We start with a small binder of 74 residues, all helices and short loops, and the protein it sits on: the resolvase helix-turn-helix domain protein from Methanococcaceae. Everything here, from the poses to the verdicts on binding, comes out of a structure prediction model, and nothing has been measured in an assay.

Target: MIELKFHRFLKWDEINELVEKAKNTMVVVKLPNSIFNSPKMEYKINFMKQNHIIVEIDNEKRGRNKKINNELKEKILELYKEGYTINQIAEIMKLPKSTLFTNVKQEINEIKTNSKKEELQTITYQYKEYLIKNDLYNPYIETQFMELKVYVDNEDIETAYNKLKEILQYIKTQRKNKK
Starting design: MREVIELLAKAPYPRDIGKYVRILRIIAELFDEDDAREANEILDEVEAAKSRREKRRAVRRLMRLDRKVEAKNN

The predicted pose of the binder on its target:
């Protein structure tokens, strides 16, 4: 059995040589989908089949595009984690911004969500310290911070920020009334 | 607030600087009106800083403001 892969259109000389070989052994020709389905190859493929050559589509994906995209993605995320903006990464890597965003959208959103969680946790700590230090911490406000923590833990970032704004307004009101 | 200002001082990258500036602006909402205004003016200078020296100078001013605000609350 002879198995051959071609990545370009076959010449008649090549086809005639394969037909001669097919007289003595099984011959299999594999072609990319674009070549197999090309009108330029239609007659040549039919001729090969009539002469006992098996012609198949080579469905093996060219792996270079997939490997390059993964390496590209890892580089983009490395730069993003180091603190570069998408605009800066586009300049460094010489890529369009839309190409960058499309490749890493989900991973960047996860990084942004985790950054917002850390931000909320830091602000909450500072607000609690302020209230305790100024003798404004009470069971009501403790309950509000517990609700805020639930929203943060559930990654409900918008609701968490809205609760934080409510807490700030309460603090401002209590400070004004106490003074 | 001092802990966050120290993180800002050490931050080498724009994303980290922007994050800590944002956190400090939200914390500054606890200050009285004049101190909050001063804090936000200093934070504007941090974001506009074109050198490490300019950033350090603004950070030192922010540390002085933090001490002033703490003294008022004690």
């Amino acid at each position: 059995m002879i198995e051959l892969k071609f990545h370009r259109f076959l010449k008649w000389d090549e086809i005639n040589e394969l037909v001669e070989k097919a007289k003595n052994t099984m011959v299999v020709v594999k072609l990319p989908n674009s070549i197999f389905n090309s009108p330029k190859m239609e007659y040549k493929i039919n001729f090969m089949k009539q002469n006992h050559i098996i012609v198949e589509i080579d469905n093996e994906k060219r792996g270079r595009n997939k490997k390059i995209n993964n390496e590209l993605k890892e580089k983009i995320l490395e730069l993003y984690k180091e603190g570069y903006t998408i605009n800066q990464i586009a300049e460094i890597m010489k890529l369009p911004k839309s190409t960058l965003f499309t490749n890493v959208k989900q991973e960047i959103n996860e990084i942004k969500t985790n950054s917002k969680k850390e931000e909320l946790q830091t602000i909450t700590y500072q607000y609690k310290e302020y209230l305790i230090k100024n003798d404004l911490y009470n069971p009501y406000i403790e309950t509000q911070f517990m609700e805020l923590k639930v929203y943060v833990d559930n990654e409900d970032i918008e609701t968490a920020y809205n609760k934080l704004k409510e807490i700030l307004q309460y603090i401002k009101t209590q400070r004004k009334n106490k003074k | 607030m001092r802990e966050v200002i120290e993180l800002l001082a050490k931050a080498p990258y724009p994303r980290d600087i922007g994050k800590y500036v944002r956190i400090l602006r939200i914390i500054a909402e606890l200050f009285d009106e004049d101190d909050a205004r001063e804090a936000n003016e200093i934070l504007d200078e941090v974001e506009a800083a074109k050198s490490r020296r300019e950033k350090r100078r603004a950070v030192r001013r922010l540390m002085r403001l933090d001490r002033k605000v703490e003294a008022k609350n004690n």

The binder lies mainly along its helix 2. At the front of that helix, R15 hydrogen-bonds to the backbone of the target's Y80 and Y84, and Y13, in the loop just before, rests against the target's E82. Further along, K19 and R22 form salt bridges with the target's E118 and E119. Then come the greasy residues: I23 against E119 and T122, I26 against I123, I27 against Q126, and L30 among Y127, Y130, L168 and I171. E29 leans on L168. Away from helix 2, M1 makes a backbone hydrogen bond to Q126, and E70 pairs with K133.

The first candidate carries three replacements, M1S, Y13F and R15E. In the parent, M1 holds Q126 through its backbone, Y13 covers E82, and R15 grips the Y80–Y84 stretch. The candidate comes out behind in the prediction, so the parent stays. The model doesn't place any of the three new residues with confidence, so there are no new contacts to read, and the loss can't be pinned on one replacement.

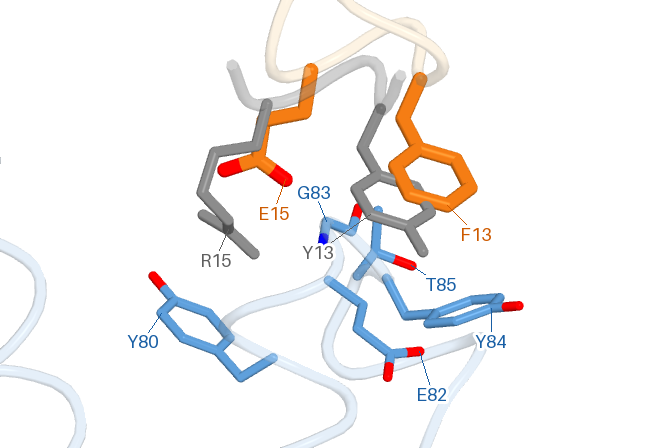
Y13F and R15E near the target's Y80, E82, G83, Y84 and T85, with the old side chains in gray, the new ones in orange and the target's residues in blue. Throughout, dashed lines are the polar contacts of just the one model drawn; the text counts only contacts that most of the models share.

Next, D16N, a single replacement near the start of helix 2. D16 has no steady contact with the target. Predicted binding is essentially unchanged, and the parent stays. N16 does gain a hydrogen bond to the backbone of E82, but Y13 lets go of E82 and R15 loses its hold on Y80. Perhaps the gain and the losses offset each other.

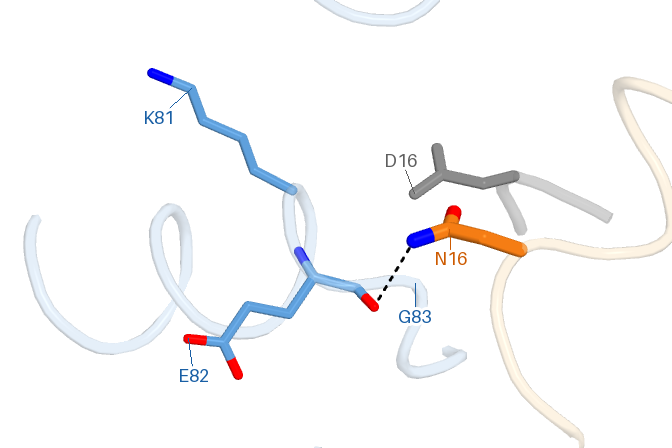
D16N beside the target's K81, E82 and G83.

Now F31Y, in the loop just after helix 2. F31 only grazes the target's R175. Predicted binding is improved, and Y31 is carried forward into a new parent. The contacts don't explain it: Y31 grazes R175 just as lightly, while I23 loses T122 and E70 loses its salt bridge with K133.

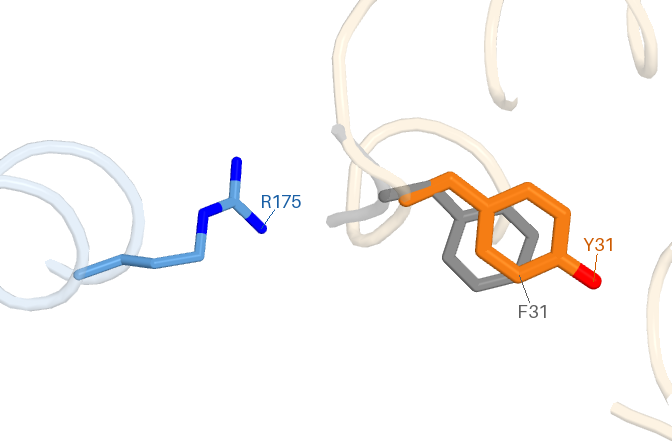
F31Y beside the target's R175.

On this new parent, R15E comes alone. R15 hydrogen-bonds to the backbone of Y80 and Y84 and lies against Y80 and G83. This time the predicted binding is far weaker, and R15 is kept. E15 still rests on G83, but the hydrogen bonds and the contact with Y80 are gone, even as E70 recovers its salt bridge with K133. A likely reason is charge: the replacement puts a negative side chain close to the target's own negative E82.

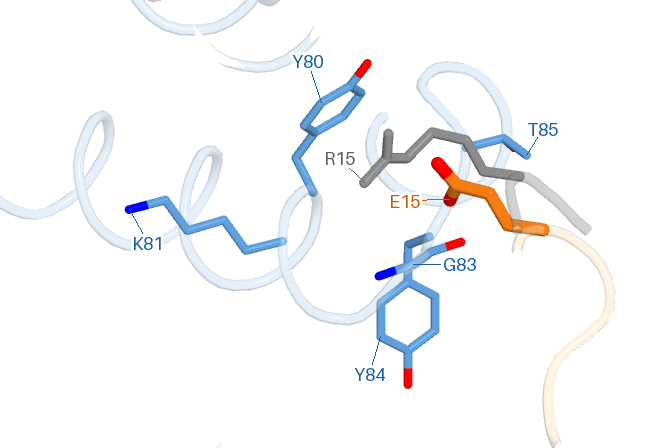
R15E among the target's Y80, K81, G83, Y84 and T85.

L30I is next, near the end of helix 2. L30 nestles against Y127, Y130 and I171, and its backbone hydrogen-bonds to R175. The replacement is expected to reduce affinity, so L30 remains. I30 keeps the two tyrosines and the backbone bond but loses I171. The two side chains are equally greasy, so the difference probably lies in shape: isoleucine branches closer to the backbone and seems to fill this pocket less well.

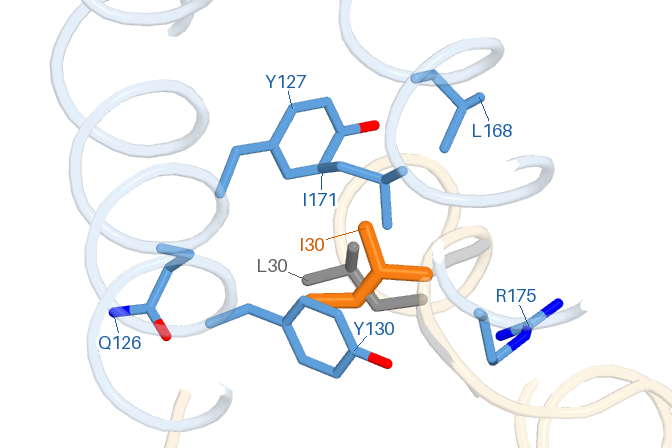
L30I among the target's Q126, Y127, Y130, L168, I171 and R175.

One residue back along the helix sits E29, which lies against L168 and forms a salt bridge with K172. The candidate is E29D, the same charge on a shorter side chain. It falls far behind the parent in the prediction, and E29 stays. D29 still touches L168, but the salt bridge is gone. Aspartate is probably too short to reach K172 from here.

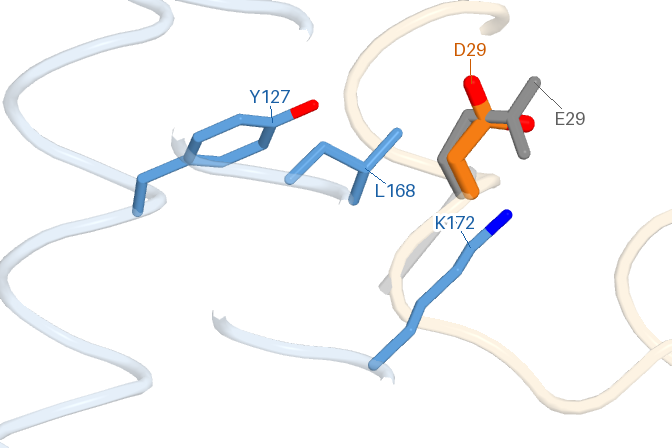
E29D beside the target's Y127, L168 and K172.

Over to helix 1 for V4Q. V4 makes only a glancing contact with the target's T122. Predicted binding holds level, and V4 is retained. Q4 settles more firmly against T122, while at the other end of the interface Y13 loses E82 and R15 loses Y80. Those shifts may cancel the local gain.

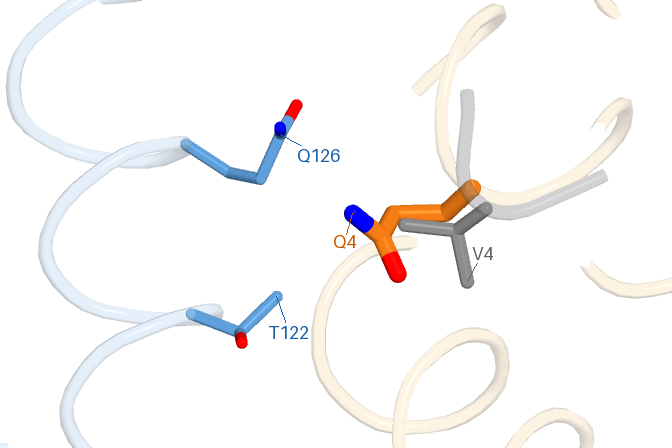
V4Q beside the target's T122 and Q126.

Back on helix 2, the replacement is K19H. In the current parent, K19 lies only loosely beside S115 and E118. Predicted binding is weaker, and the lysine stays. That happens even though H19 makes more definite contacts, a hydrogen bond to S115 and a rest against E119. Histidine is mostly uncharged at neutral pH, so the likely cost is a positive charge facing two glutamates, E118 and E119.

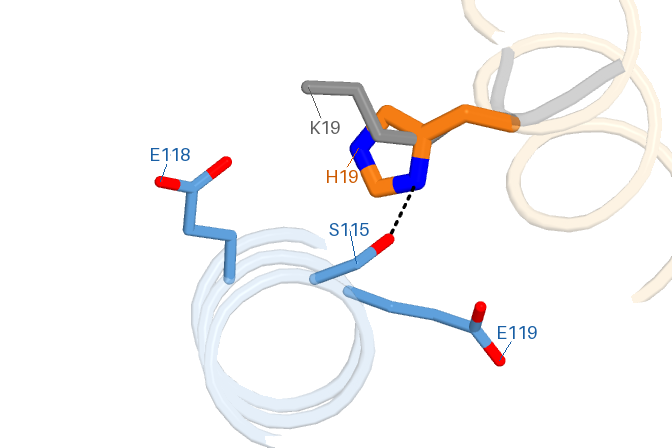
K19H beside the target's S115, E118 and E119, with the old binder laid onto the new pose.

The same position again, now K19R. The old lysine is the same one, loosely placed by S115 and E118. In the prediction this candidate is about even with the parent, which is kept. R19 forms a salt bridge with E118. Arginine keeps the positive charge that histidine mostly gives up, which fits the different results.

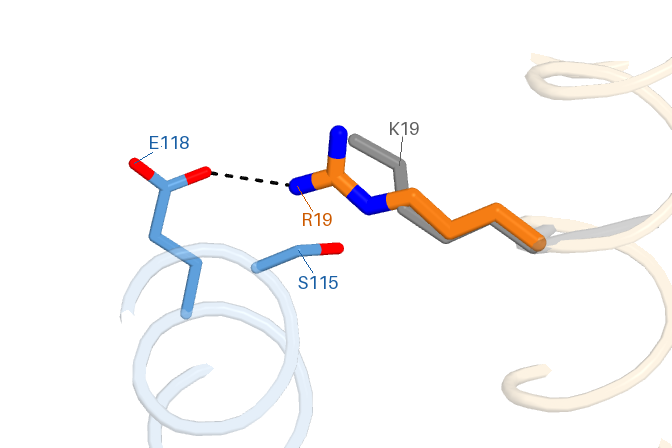
K19R beside the target's S115 and E118.

I26A comes next, in the middle of helix 2. I26 rests on I123, and its backbone hydrogen-bonds to Y127. The candidate comes out ahead in the prediction, and A26 joins Y31 in the parent. A26 keeps both contacts, and its neighbor I23 now reaches T122 and I123. One reading is that the smaller side chain relieves crowding and lets I23 settle closer.

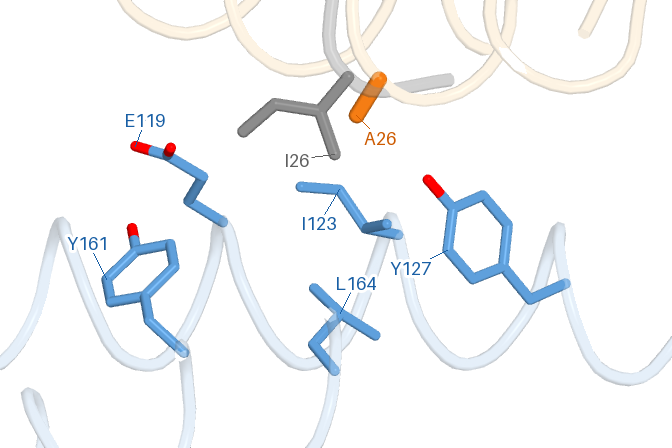
I26A among the target's E119, I123, Y127, Y161 and L164.

In the loop before helix 2, Y13G removes a whole aromatic side chain, one that leans on E82. Predicted binding barely moves, and Y13 stays in the parent. G13 only brushes E82 and G83, while P14 next door picks up a contact with Q88. The tyrosine's contact with E82 apparently contributes little here.

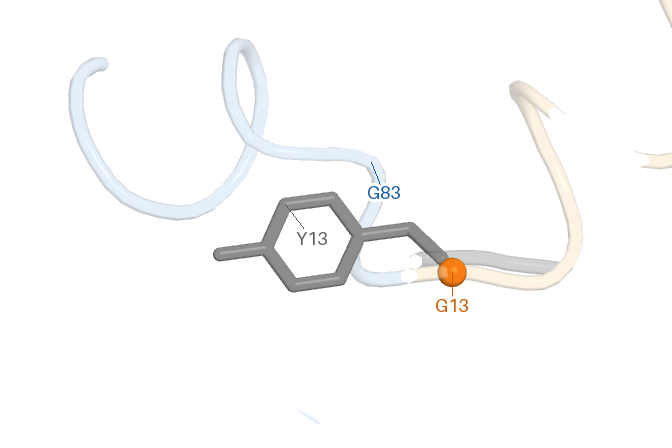
Y13G beside the target's G83, with the old binder laid onto the new pose.

D16N returns, this time on a parent that carries Y31 and A26. D16 still has no steady contact. Once more there is no real change in predicted binding, and D16 stays. N16 again hydrogen-bonds to the backbone of E82; Y13 now also reaches G83 and Y84, and R15 reaches T85. The contacts look richer, yet they don't explain why the prediction stays flat.

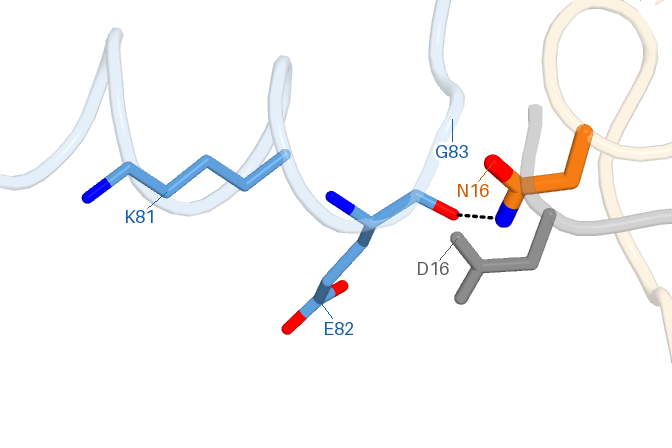
D16N beside the target's K81, E82 and G83, on the later parent.

A48S sits on helix 3, where A48 makes no steady contact with the target. Predicted binding is unchanged, and the parent stands. S48 makes no steady contact either, so a small replacement away from the interface plausibly has little to act on.

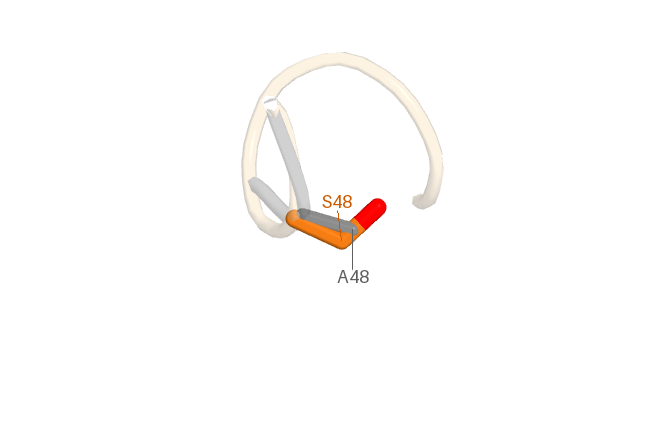
A48S, with the old binder laid onto the new pose and no target residue close enough to be drawn.

The next candidate combines Y13P, R37K and A48S. Y13 leans on E82; R37 and A48, both on helix 3, have no steady contact. The prediction puts it on a par with the parent, which is kept. P13 rests against E82 and G83, and the two helix 3 residues still touch nothing steadily. Proline seems to cover this spot about as well as tyrosine, though with three replacements together that remains tentative.

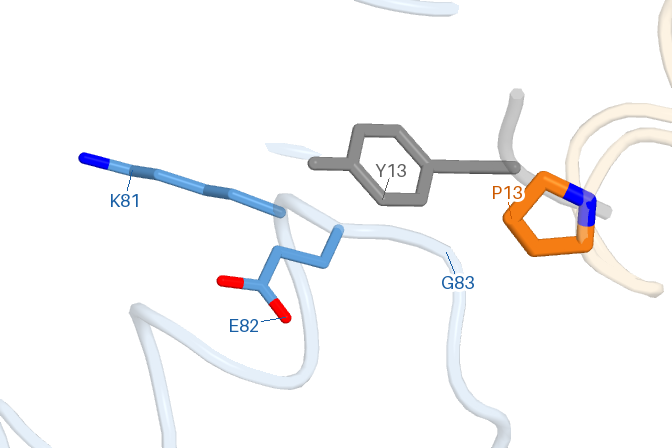
Y13P beside the target's K81, E82 and G83.

R15K revisits the front of helix 2. R15 has its hydrogen bonds to the backbone of Y80 and Y84 and its contacts with Y80 and G83. Predicted affinity stays about where it was, and R15 is retained. K15 loses the hydrogen bonds but still lies against Y80 and G83. Since lysine is tolerated where glutamate is not, positive charge looks more important here than those particular hydrogen bonds.

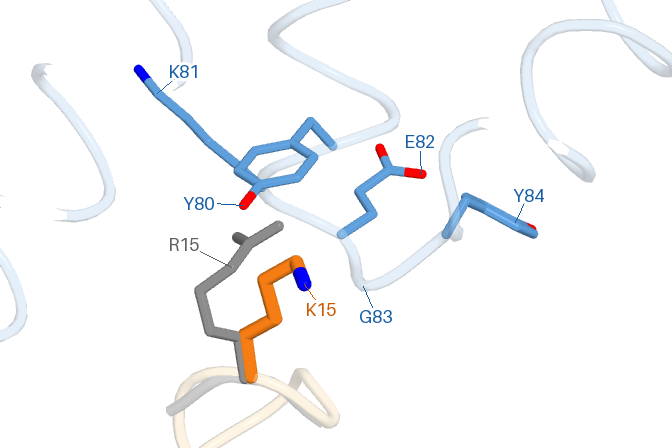
R15K among the target's Y80, K81, E82, G83 and Y84.

Another triple: L7K, Y13G and D16N. L7, on helix 1, and D16 have no steady contact, and Y13 leans on E82. Predicted binding is stronger, and all three replacements enter the parent. K7 just reaches E118. G13 now forms a backbone-to-backbone hydrogen bond with E82, and N16 hydrogen-bonds to the backbone of K81 and E82 while resting on E82 and G83. Around them, P12 touches E82, P14 touches Q88, and R15 adds a hydrogen bond to Y80. Y13G and D16N each left the prediction flat alone, so the gain may come from the combination or from L7K, which never appears by itself.

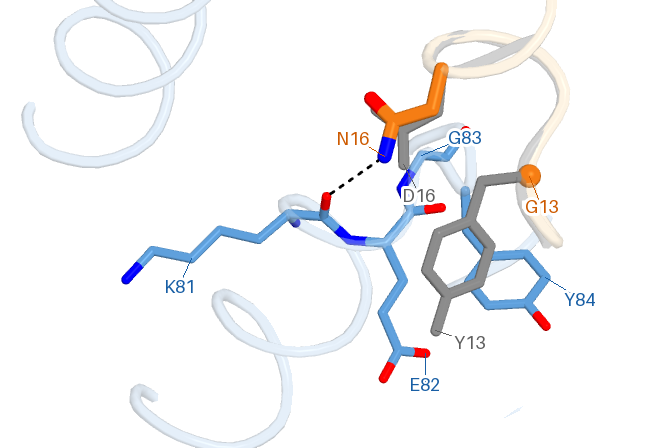
Y13G and D16N among the target's K81, E82, G83 and Y84, with the old binder laid onto the new pose.

That last parent is the overall best. It carries L7K, Y13G, D16N, I26A and F31Y, and its predicted binding is far stronger than the starting design's.

Final design: MREVIEKLAKAPGPRNIGKYVRILRAIAELYDEDDAREANEILDEVEAAKSRREKRRAVRRLMRLDRKVEAKNN

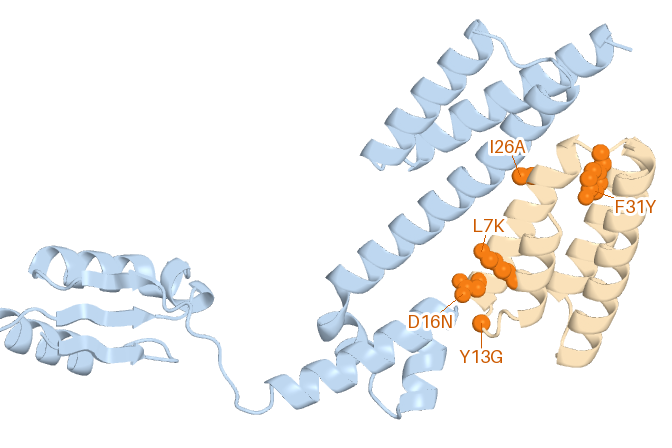
The whole final complex, with the target in pale blue, the binder in pale orange, and the side chains that differ from the start as orange spheres.

So what does this target want from a binder? The predictions favor one helix carrying most of the interface, with a different chemistry at each stretch. At its front, facing the target's Y80 to T85, position 15 needs a positive side chain; arginine and lysine both serve, and glutamate is the one to avoid. Just beside it, glycine at 13 and asparagine at 16 are favored together with lysine at 7, though the share each contributes is unresolved. At 19, facing E118 and E119, keep a full positive charge, lysine or arginine rather than histidine.

Further along, alanine at 26 is favored over isoleucine, so bulk isn't always a help, even against a greasy neighbor like I123. At 29, keep glutamate, long enough to reach K172, and avoid the shorter aspartate. At 30, keep leucine, which fits among Y127, Y130 and I171 better than isoleucine does. Tyrosine at 31 is favored over phenylalanine, for reasons the contacts don't show. And extra contacts alone are a poor guide: several candidates gain them without any gain in predicted binding.